# Designing a minibinder against an HxlR-type helix-turn-helix protein

The binder covers a surface with two kinds of chemistry. Helices and strands present a polar patch of charged and hydroxyl-bearing side chains, while a loop offers the rings of tryptophan and proline. This surface belongs to an HTH hxlR-type domain-containing protein from Actinomycetes.

Target sequence: MVGHAPARDQDDGPLADCPDSALVPPGHEPHCPVDITIATLGGRWTPLVLREFLRRGQATYSELSAALPALSDKVLSDRLAQLTSAGVIERHRTPGWPPRVRYLLTSQGRALEPVVRSMWEWGTARRDALS

Starting binder, 94 residues: QNEDKAEEEVYDIAFEIIKDLFKENGLSSELLSSEKVKDFREELEEIPSEAIKELLKSAEGGSFSRRAIRRVRRRLRRRLRRLFRRFLRRFRRR

The predicted pose of the binder on its target:
């Protein structure tokens, strides 16, 4: 693609160019929408933790640990902090006594369901092709 | 880190102890959420908080030993009984 190559069909579509994503200076927000998603869901296990919230709406630490027994407590804690910082889940202490900490899926987090569904569909097709 | 795990464990234990204390004295554990016992709840918060810190110091590899849990349970029972007796004297006094 040397010289004047034509642009793709739509500048605002999911395959539109993200000309500065790889060149964003340190300390600046990424401009490509895919980079924003990667920052939210990056790291091993993060989409699977999110998937538990999409199934349940809310969960305690113990419920997540039991659902994902392969995750160490360190990894689970780090992923919960990551998703909380991104506004995908919220940490709440219930009123009254005893207080209970639950993580609740936000509307922003619920909007990620199609992303997880696409990951599942692609992985399912690949798994079936390899068998 | 393990803070939410320790918090869940300690509050489960403390709640069982307090439910037993309320039952032994003819009080509903639902009273714990009422404004009538706000001062008791405030005093109560230090005991679980200290137990959580103690349990976290004993954690190795993200888990708590049975020995550490038994030690925490014993201390919670002793401290909660003492606090509850003070509360009960005030609550029944009119």
């Amino acid at each position: 693609m040397v010289g004047h190559a034509p642009a793709r069909d739509q500048d605002d579509g999911p395959l539109a160019d993200c000309p500065d994503s790889a060149l964003v200076p340190p300390g600046h927000e990424p401009h490509c929408p895919v980079d924003i998603t990667i920052a939210t869901l990056g790291g091993r296990w993060t989409p699977l933790v999110l998937r538990e919230f999409l199934r349940r709406g809310q969960a305690t630490y113990s419920e997540l640990s039991a659902a994902l027994p392969a995750l160490s407590d360190k990894v689970l804690s780090d992923r919960l902090a990551q998703l909380t910082s991104a506004g995908v889940i919220e940490r709440h202490r219930t009123p009254g006594w005893p207080p209970r900490v639950r993580y609740l899926l936000t509307s922003q987090g619920r909007a990620l369901e199609p992303v997880v569904r696409s990951m599942w569909e692609w992985g399912t097709a690949r798994r079936d092709a390899l068998s | 880190q393990n803070e939410d795990k320790a918090e869940e464990e300690v509050y489960d234990i403390a709640f069982e102890i307090i439910k037993d204390l309320f039952k032994e004295n003819g009080l509903s554990s639902e009273l714990l959420s009422s404004e009538k016992v706000k001062d008791f709840r405030e005093e109560l918060e230090e005991i679980p908080s200290e137990a959580i810190k103690e349990l976290l110091k004993s954690a190795e590899g993200g888990s708590f030993s049975r020995r550490a849990i038994r030690r925490v349970r014993r201390r919670l029972r002793r401290r909660l009984r003492r606090l509850f007796r003070r509360f009960l004297r005030r609550f029944r006094r009119r």

On the binder's first helix, Asp4, Lys5, Glu7, Glu8 and Asp12 meet target Tyr61, Ser62, Asp73, Arg91, Arg93, Arg100 and Tyr103. Binder Tyr11, Ala14, Phe15, Ile18, Leu32 and Leu44 gather around target Trp97 in the loop.

Every structure here is predicted, and every effect reflects a computed assessment of the interface rather than a measurement. Each variant adds binder mutations to the best design so far.

## Glu7 to Lys and Phe15 to Arg

This pair is predicted to impair binding severely, and the binder cannot be placed reliably. Charge is a plausible cause: lysine replaces an acid paired with target Arg91 and Arg93, while arginine replaces a ring lying against target Trp97 and Pro98.

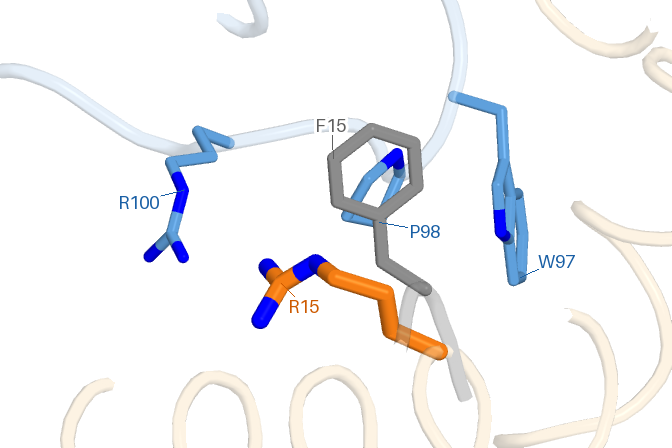
Phe15 to Arg, with the old side chain gray, the new one orange, and target Trp97, Pro98 and Arg100 blue. Each close-up shows one of several predicted models, with close polar atoms joined by dashes; the text follows the consensus of the predictions, so the two can differ.

## Gln1 to Asp, Leu44 to Lys and Gly62 to Ala

The variant greatly underperforms the starting design in silico, and its position on the target is uncertain. Leu44 rests against target Trp97, where burying a charge could be costly, although the binder's two loop mutations may also contribute.

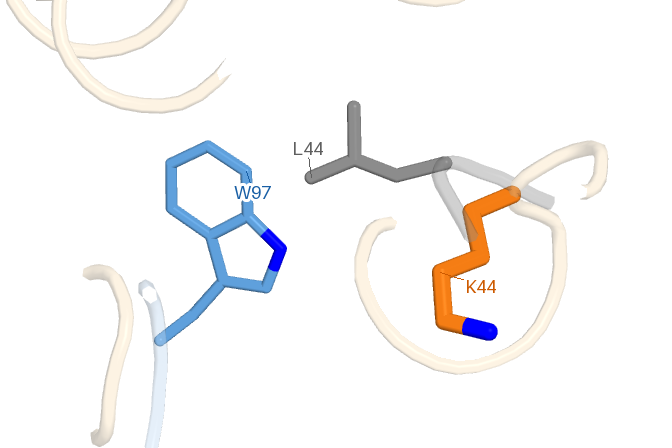
Leu44 to Lys beside target Trp97, with the variant laid onto the earlier design's pose.

## Lys5 to Tyr, Glu7 to Asp and Asp12 to Trp

These mutations are expected to reduce affinity sharply, and no dependable complex emerges. Neutral aromatic residues cannot keep the salt bridges from Lys5 to target Asp73 and from Asp12 to target Arg100, which may explain the loss.

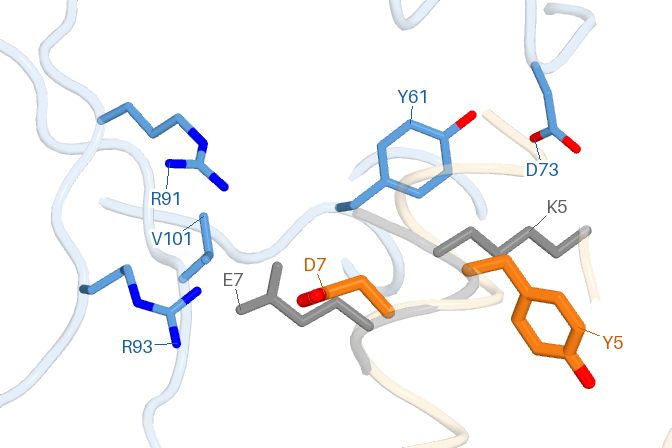
Lys5 to Tyr and Glu7 to Asp, overlaid on the earlier pose, with target Tyr61, Asp73, Arg91 and Arg93.

## Glu7 to Asp and Ser33 to Asn

This pair is predicted to improve binding. The shorter Asp7 keeps the salt bridge to target Arg93 but gives up Arg91. On the binder's second helix, Ser33 only grazes target Trp97, whereas Asn33 lies against Gly96 and Trp97 and hydrogen bonds to the Trp97 backbone. Binder Arg41 also settles against that tryptophan.

The amide's longer reach may account for the gain, though neither mutation is tested alone. Both are carried forward in the best design so far.

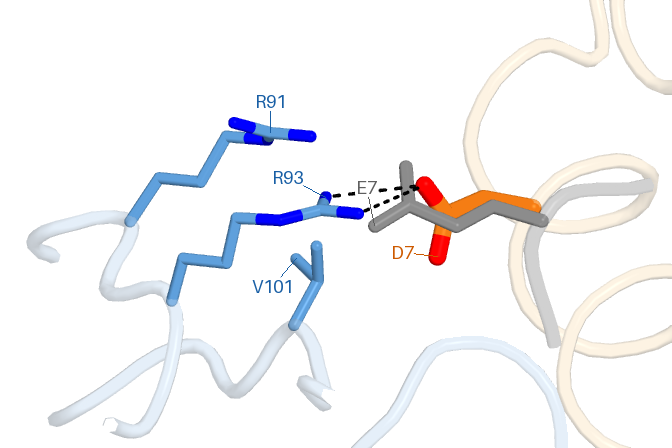
Glu7 to Asp with target Arg91, Arg93 and Val101.

## Glu8 to Met, Ala14 to Ser and Phe15 to Leu

Against the updated design, this variant underperforms badly in silico, with no trustworthy placement. Glu8 hydrogen bonds to the backbone of target Tyr61 and Ser62 and to the Ser62 hydroxyl, a role methionine cannot fill. The other mutations may weaken the nonpolar surroundings of target Trp97.

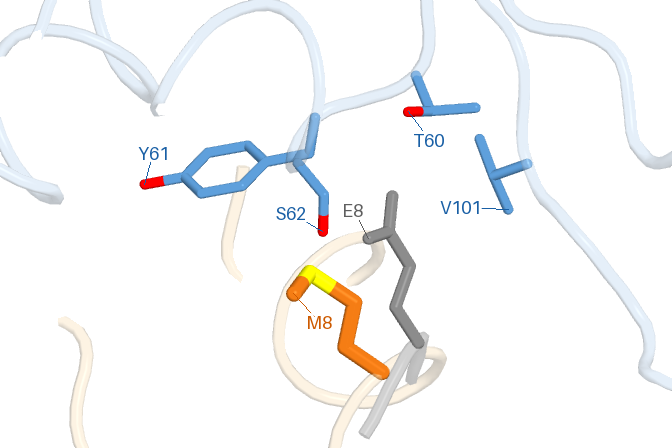
Glu8 to Met with target Thr60, Tyr61, Ser62 and Val101.

## Asn2 to Leu, Tyr11 to Trp and Asn33 to Ser

Together these are expected to reduce affinity greatly. Returning to Ser33 removes the hold on target Gly96 and Trp97, and Trp11 touches target Trp97 and Pro99 but misses Pro98. Leu2 trades contact with target Asp73 for a backbone hydrogen bond to Ser77, apparently too little compensation.

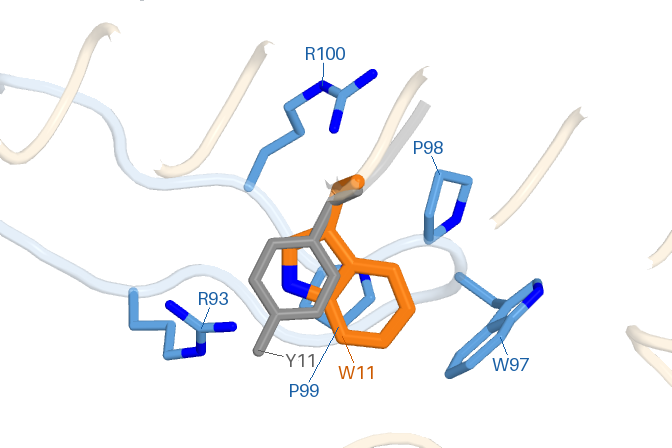
Tyr11 to Trp with target Trp97, Pro98 and Pro99.

## Asn2 to Arg, Lys5 to His and Leu32 to Trp

This combination is predicted to impair binding. His5 offers target Asp73 a hydrogen bond in place of a salt bridge, and Arg2 only skims the surface. Trp32 bonds to the backbone of target Trp97 while binder Asn33 loses its own bond there, suggesting that the bulky ring displaces its neighbour.

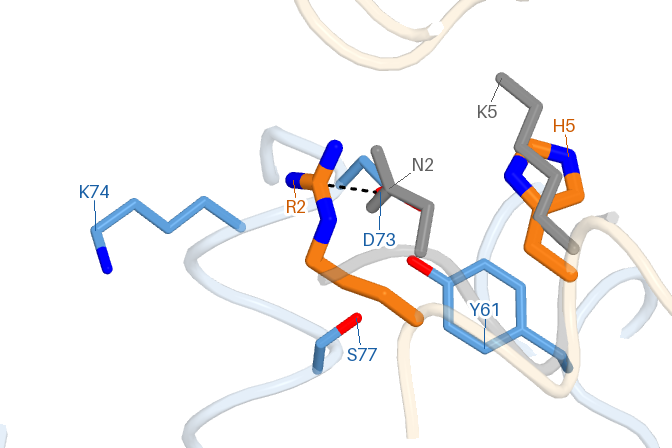
Asn2 to Arg and Lys5 to His with target Tyr61, Asp73, Lys74 and Ser77.

## Glu8 to Ile and Leu44 to Tyr

A large reduction in affinity is expected, and the binding arrangement is unresolved. Isoleucine cannot reproduce glutamate's hydrogen bonds to target Tyr61 and Ser62, and Tyr44 may crowd target Trp97.

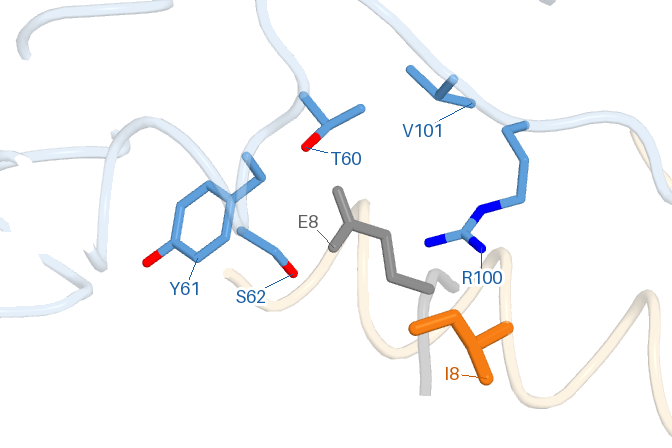
Glu8 to Ile with target Tyr61, Ser62 and Arg100.

## Asp4 to Tyr, Phe15 to Leu and Ile18 to Tyr

The variant underperforms in silico. Tyr4 reaches target Ser77, Leu80 and the Ala81 backbone, but sacrifices the salt bridge to Arg91 and the hydrogen bond to Tyr103. Leu15 and Tyr18 keep their predecessors' partners. Broader contact may be a poor exchange for a well-matched charge, though the three effects cannot be separated.

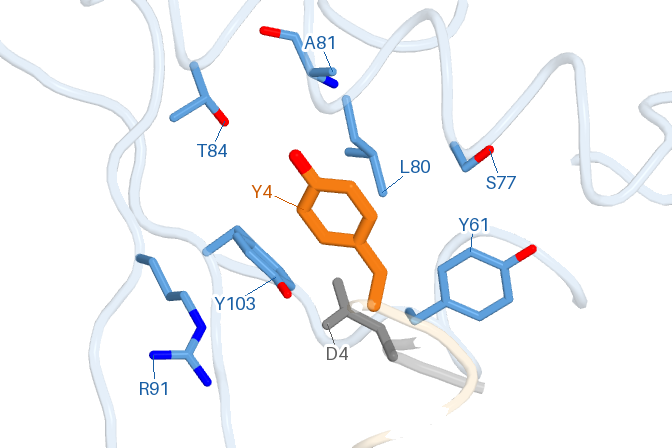
Asp4 to Tyr with target Tyr61, Ser77, Leu80, Ala81, Arg91 and Tyr103.

## Asn2 to Arg and Leu32 to Lys

These mutations are predicted to impair binding strongly. Lys32 fails to keep leucine's contact with target Trp97, and binder Asn33 lets go of the loop too, so a nonpolar residue at 32 probably helps seat its neighbour. Arg2 also loses asparagine's contact with target Asp73.

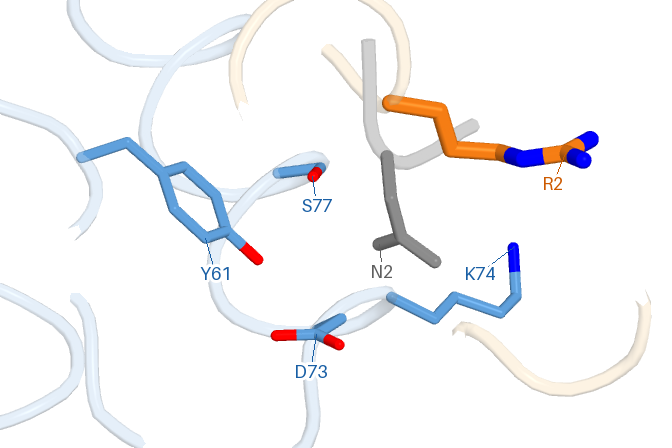
Asn2 to Arg with target Tyr61, Asp73, Lys74 and Ser77.

## Gln1 to Trp and Leu44 to Val

This pair is expected to reduce affinity. Trp1, like glutamine, merely brushes target Ser77. Val44 still meets target Trp97, but binder Tyr11 loses contact with Pro98, hinting that the smaller side chain alters the fit around the loop.

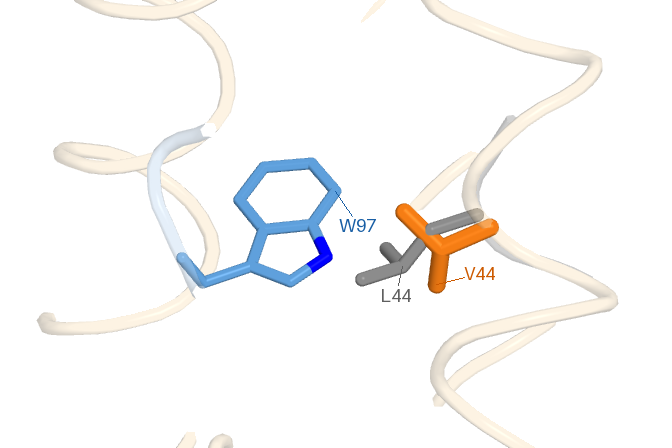
Leu44 to Val beside target Trp97.

## Leu32 to His and Gly62 to Asn

In silico, the variant underperforms by a wide margin. Binder Asn62, like the glycine, makes only glancing contact. The more polar His32 leaves target Trp97, while binder Asn33 loses its hydrogen bond and Tyr11 slips off target Pro98. Again, Leu32 appears to support the contacts around it.

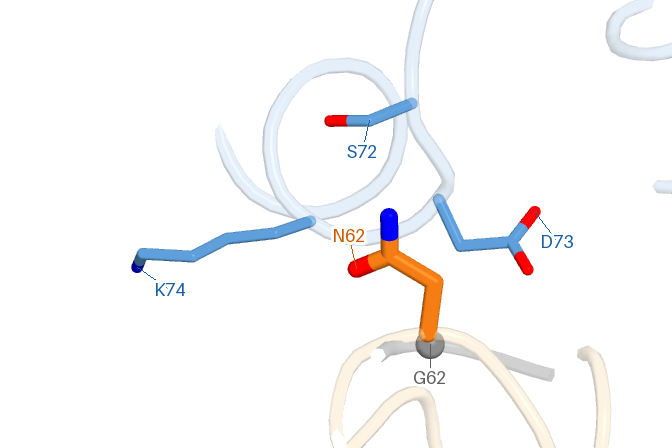
Binder Gly62 to Asn with target Ser72, Asp73 and Lys74.

## Glu8 to Ile, Leu32 to Phe and Asn33 to His

Binding is predicted to be severely impaired, and the modelled complex is too uncertain to interpret. Glu8 and Asn33 both bond to the target backbone, so replacing them may loosen the polar patch and the loop at once.

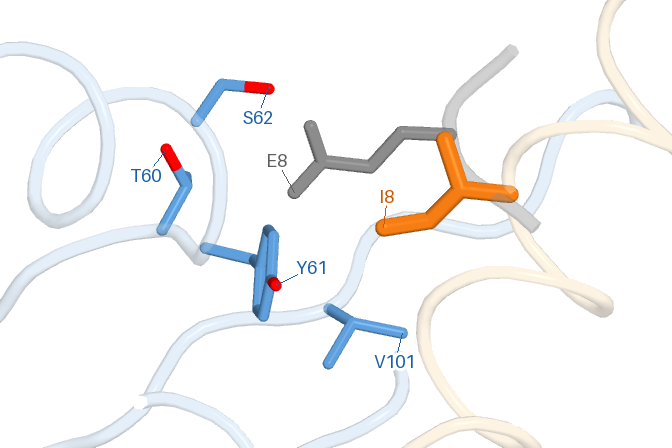
Glu8 to Ile with target Thr60, Tyr61, Ser62 and Val101.

## Asp7 to Gln and Tyr11 to Trp

These changes are expected to reduce affinity steeply. Neutral Gln7 exchanges the salt bridge with target Arg93 for a hydrogen bond to Arg91. Trp11 keeps tyrosine's partners, although binder Asn33 loses target Gly96. Lost charge and added bulk may both matter, but the contacts only partly explain so large a drop.

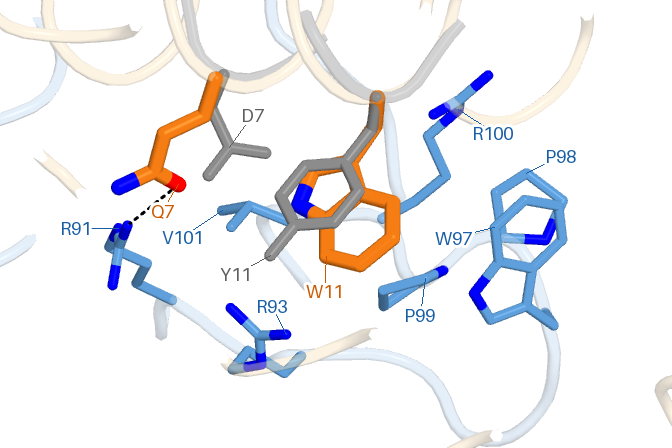
Asp7 to Gln and Tyr11 to Trp with target Arg91, Arg93, Trp97, Pro98 and Pro99.

## Lys5 to Asp and Arg41 to Tyr

This variant is predicted to impair binding. Tyr41 preserves contact with target Trp97, but Asp5 abandons target Tyr61 and Asp73, plausibly repelled by the latter's like charge. Binder Glu8, a helical turn away, also loses its hydrogen bonds.

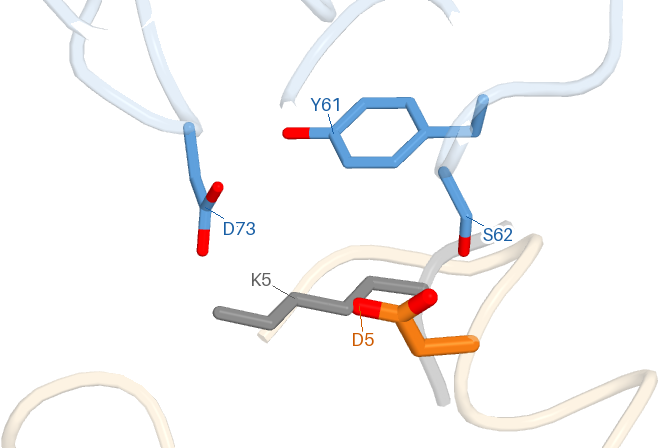
Lys5 to Asp with target Tyr61, Ser62 and Asp73.

## Asp20 to Glu, Glu42 to Pro and Glu45 to Asn

These mutations are expected to enhance affinity. Glu45 has no lasting target contact, whereas Asn45 hydrogen bonds to target Trp97 from the binder's third helix. Tryptophan is largely nonpolar but can still engage an amide, so this bond is a plausible source of the gain. Positions 20 and 42 remain off the interface, though they could act indirectly. All three mutations are carried forward.

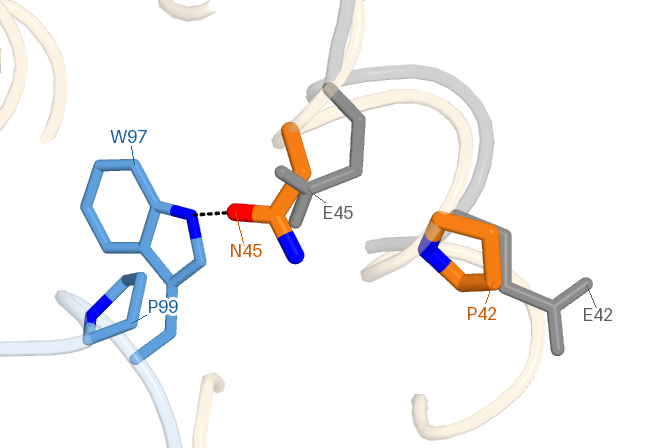
Glu45 to Asn and Glu42 to Pro with target Trp97 and Pro99.

## Lys5 to Glu and Glu8 to Ala

The variant greatly underperforms the best design so far in silico. Glu5 stays against target Tyr61 and Asp73, putting like charges together where a salt bridge had been. Ala8 loses the hydrogen bonds to target Tyr61 and Ser62. Both changes probably contribute.

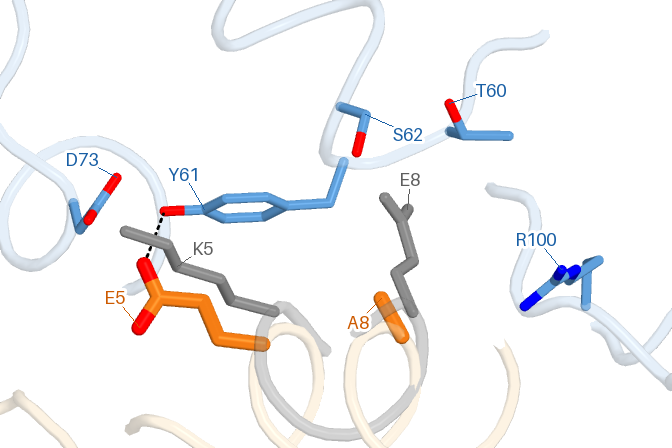
Lys5 to Glu and Glu8 to Ala with target Tyr61, Ser62, Asp73 and Arg100.

## Asp4 to Phe, Glu8 to Arg and Phe15 to Leu

This set is predicted to impair binding heavily. Phe4 touches target Tyr61 and Ser77 but forfeits the polar links to Arg91 and Tyr103, and Arg8 makes only faint contact where glutamate was anchored. Leu15 retains its loop partners, so the missing acids seem the likelier cause.

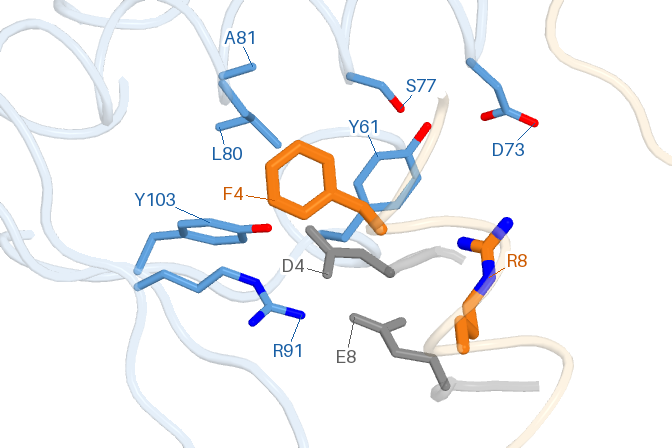
Asp4 to Phe and Glu8 to Arg with target Tyr61, Asp73, Ser77, Arg91 and Tyr103.

## The final design and what the target wants

The best design overall carries Glu7 to Asp, Asp20 to Glu, Ser33 to Asn, Glu42 to Pro and Glu45 to Asn. It far outperforms the start in silico, and its interface is predicted with confidence.

Final sequence: QNEDKADEEVYDIAFEIIKELFKENGLSSELLNSEKVKDFRPELNEIPSEAIKELLKSAEGGSFSRRAIRRVRRRLRRRLRRLFRRFLRRFRRR

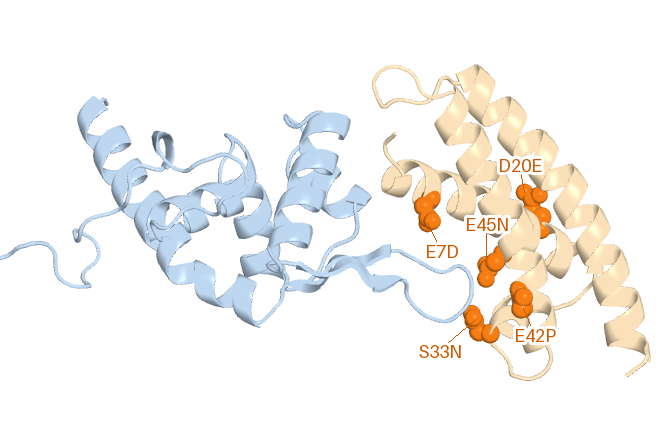
The final complex, with the target pale blue, the binder pale orange, and side chains that differ from the start as orange spheres.

At the polar patch, the predictions favor a helix with matching charges: binder Asp4, Asp7 and Asp12 opposite target Arg91, Arg93 and Arg100, and binder Lys5 opposite target Asp73. They also favor Glu8 for its hydrogen bonds to target Tyr61 and Ser62, as every variant replacing it fares far worse.

Around target Trp97, they favor a largely nonpolar enclosure of binder Tyr11, Ala14, Phe15, Ile18, Leu32 and Leu44, with Arg41 alongside and asparagines at 33 and 45 supplying hydrogen bonds.

Because the mutations come in groups, the role of each position remains an inference. On that basis, the predictions argue against removing or reversing the matched charges, putting polar residues at 32 or 44, and enlarging Tyr11 or Leu32 to tryptophan.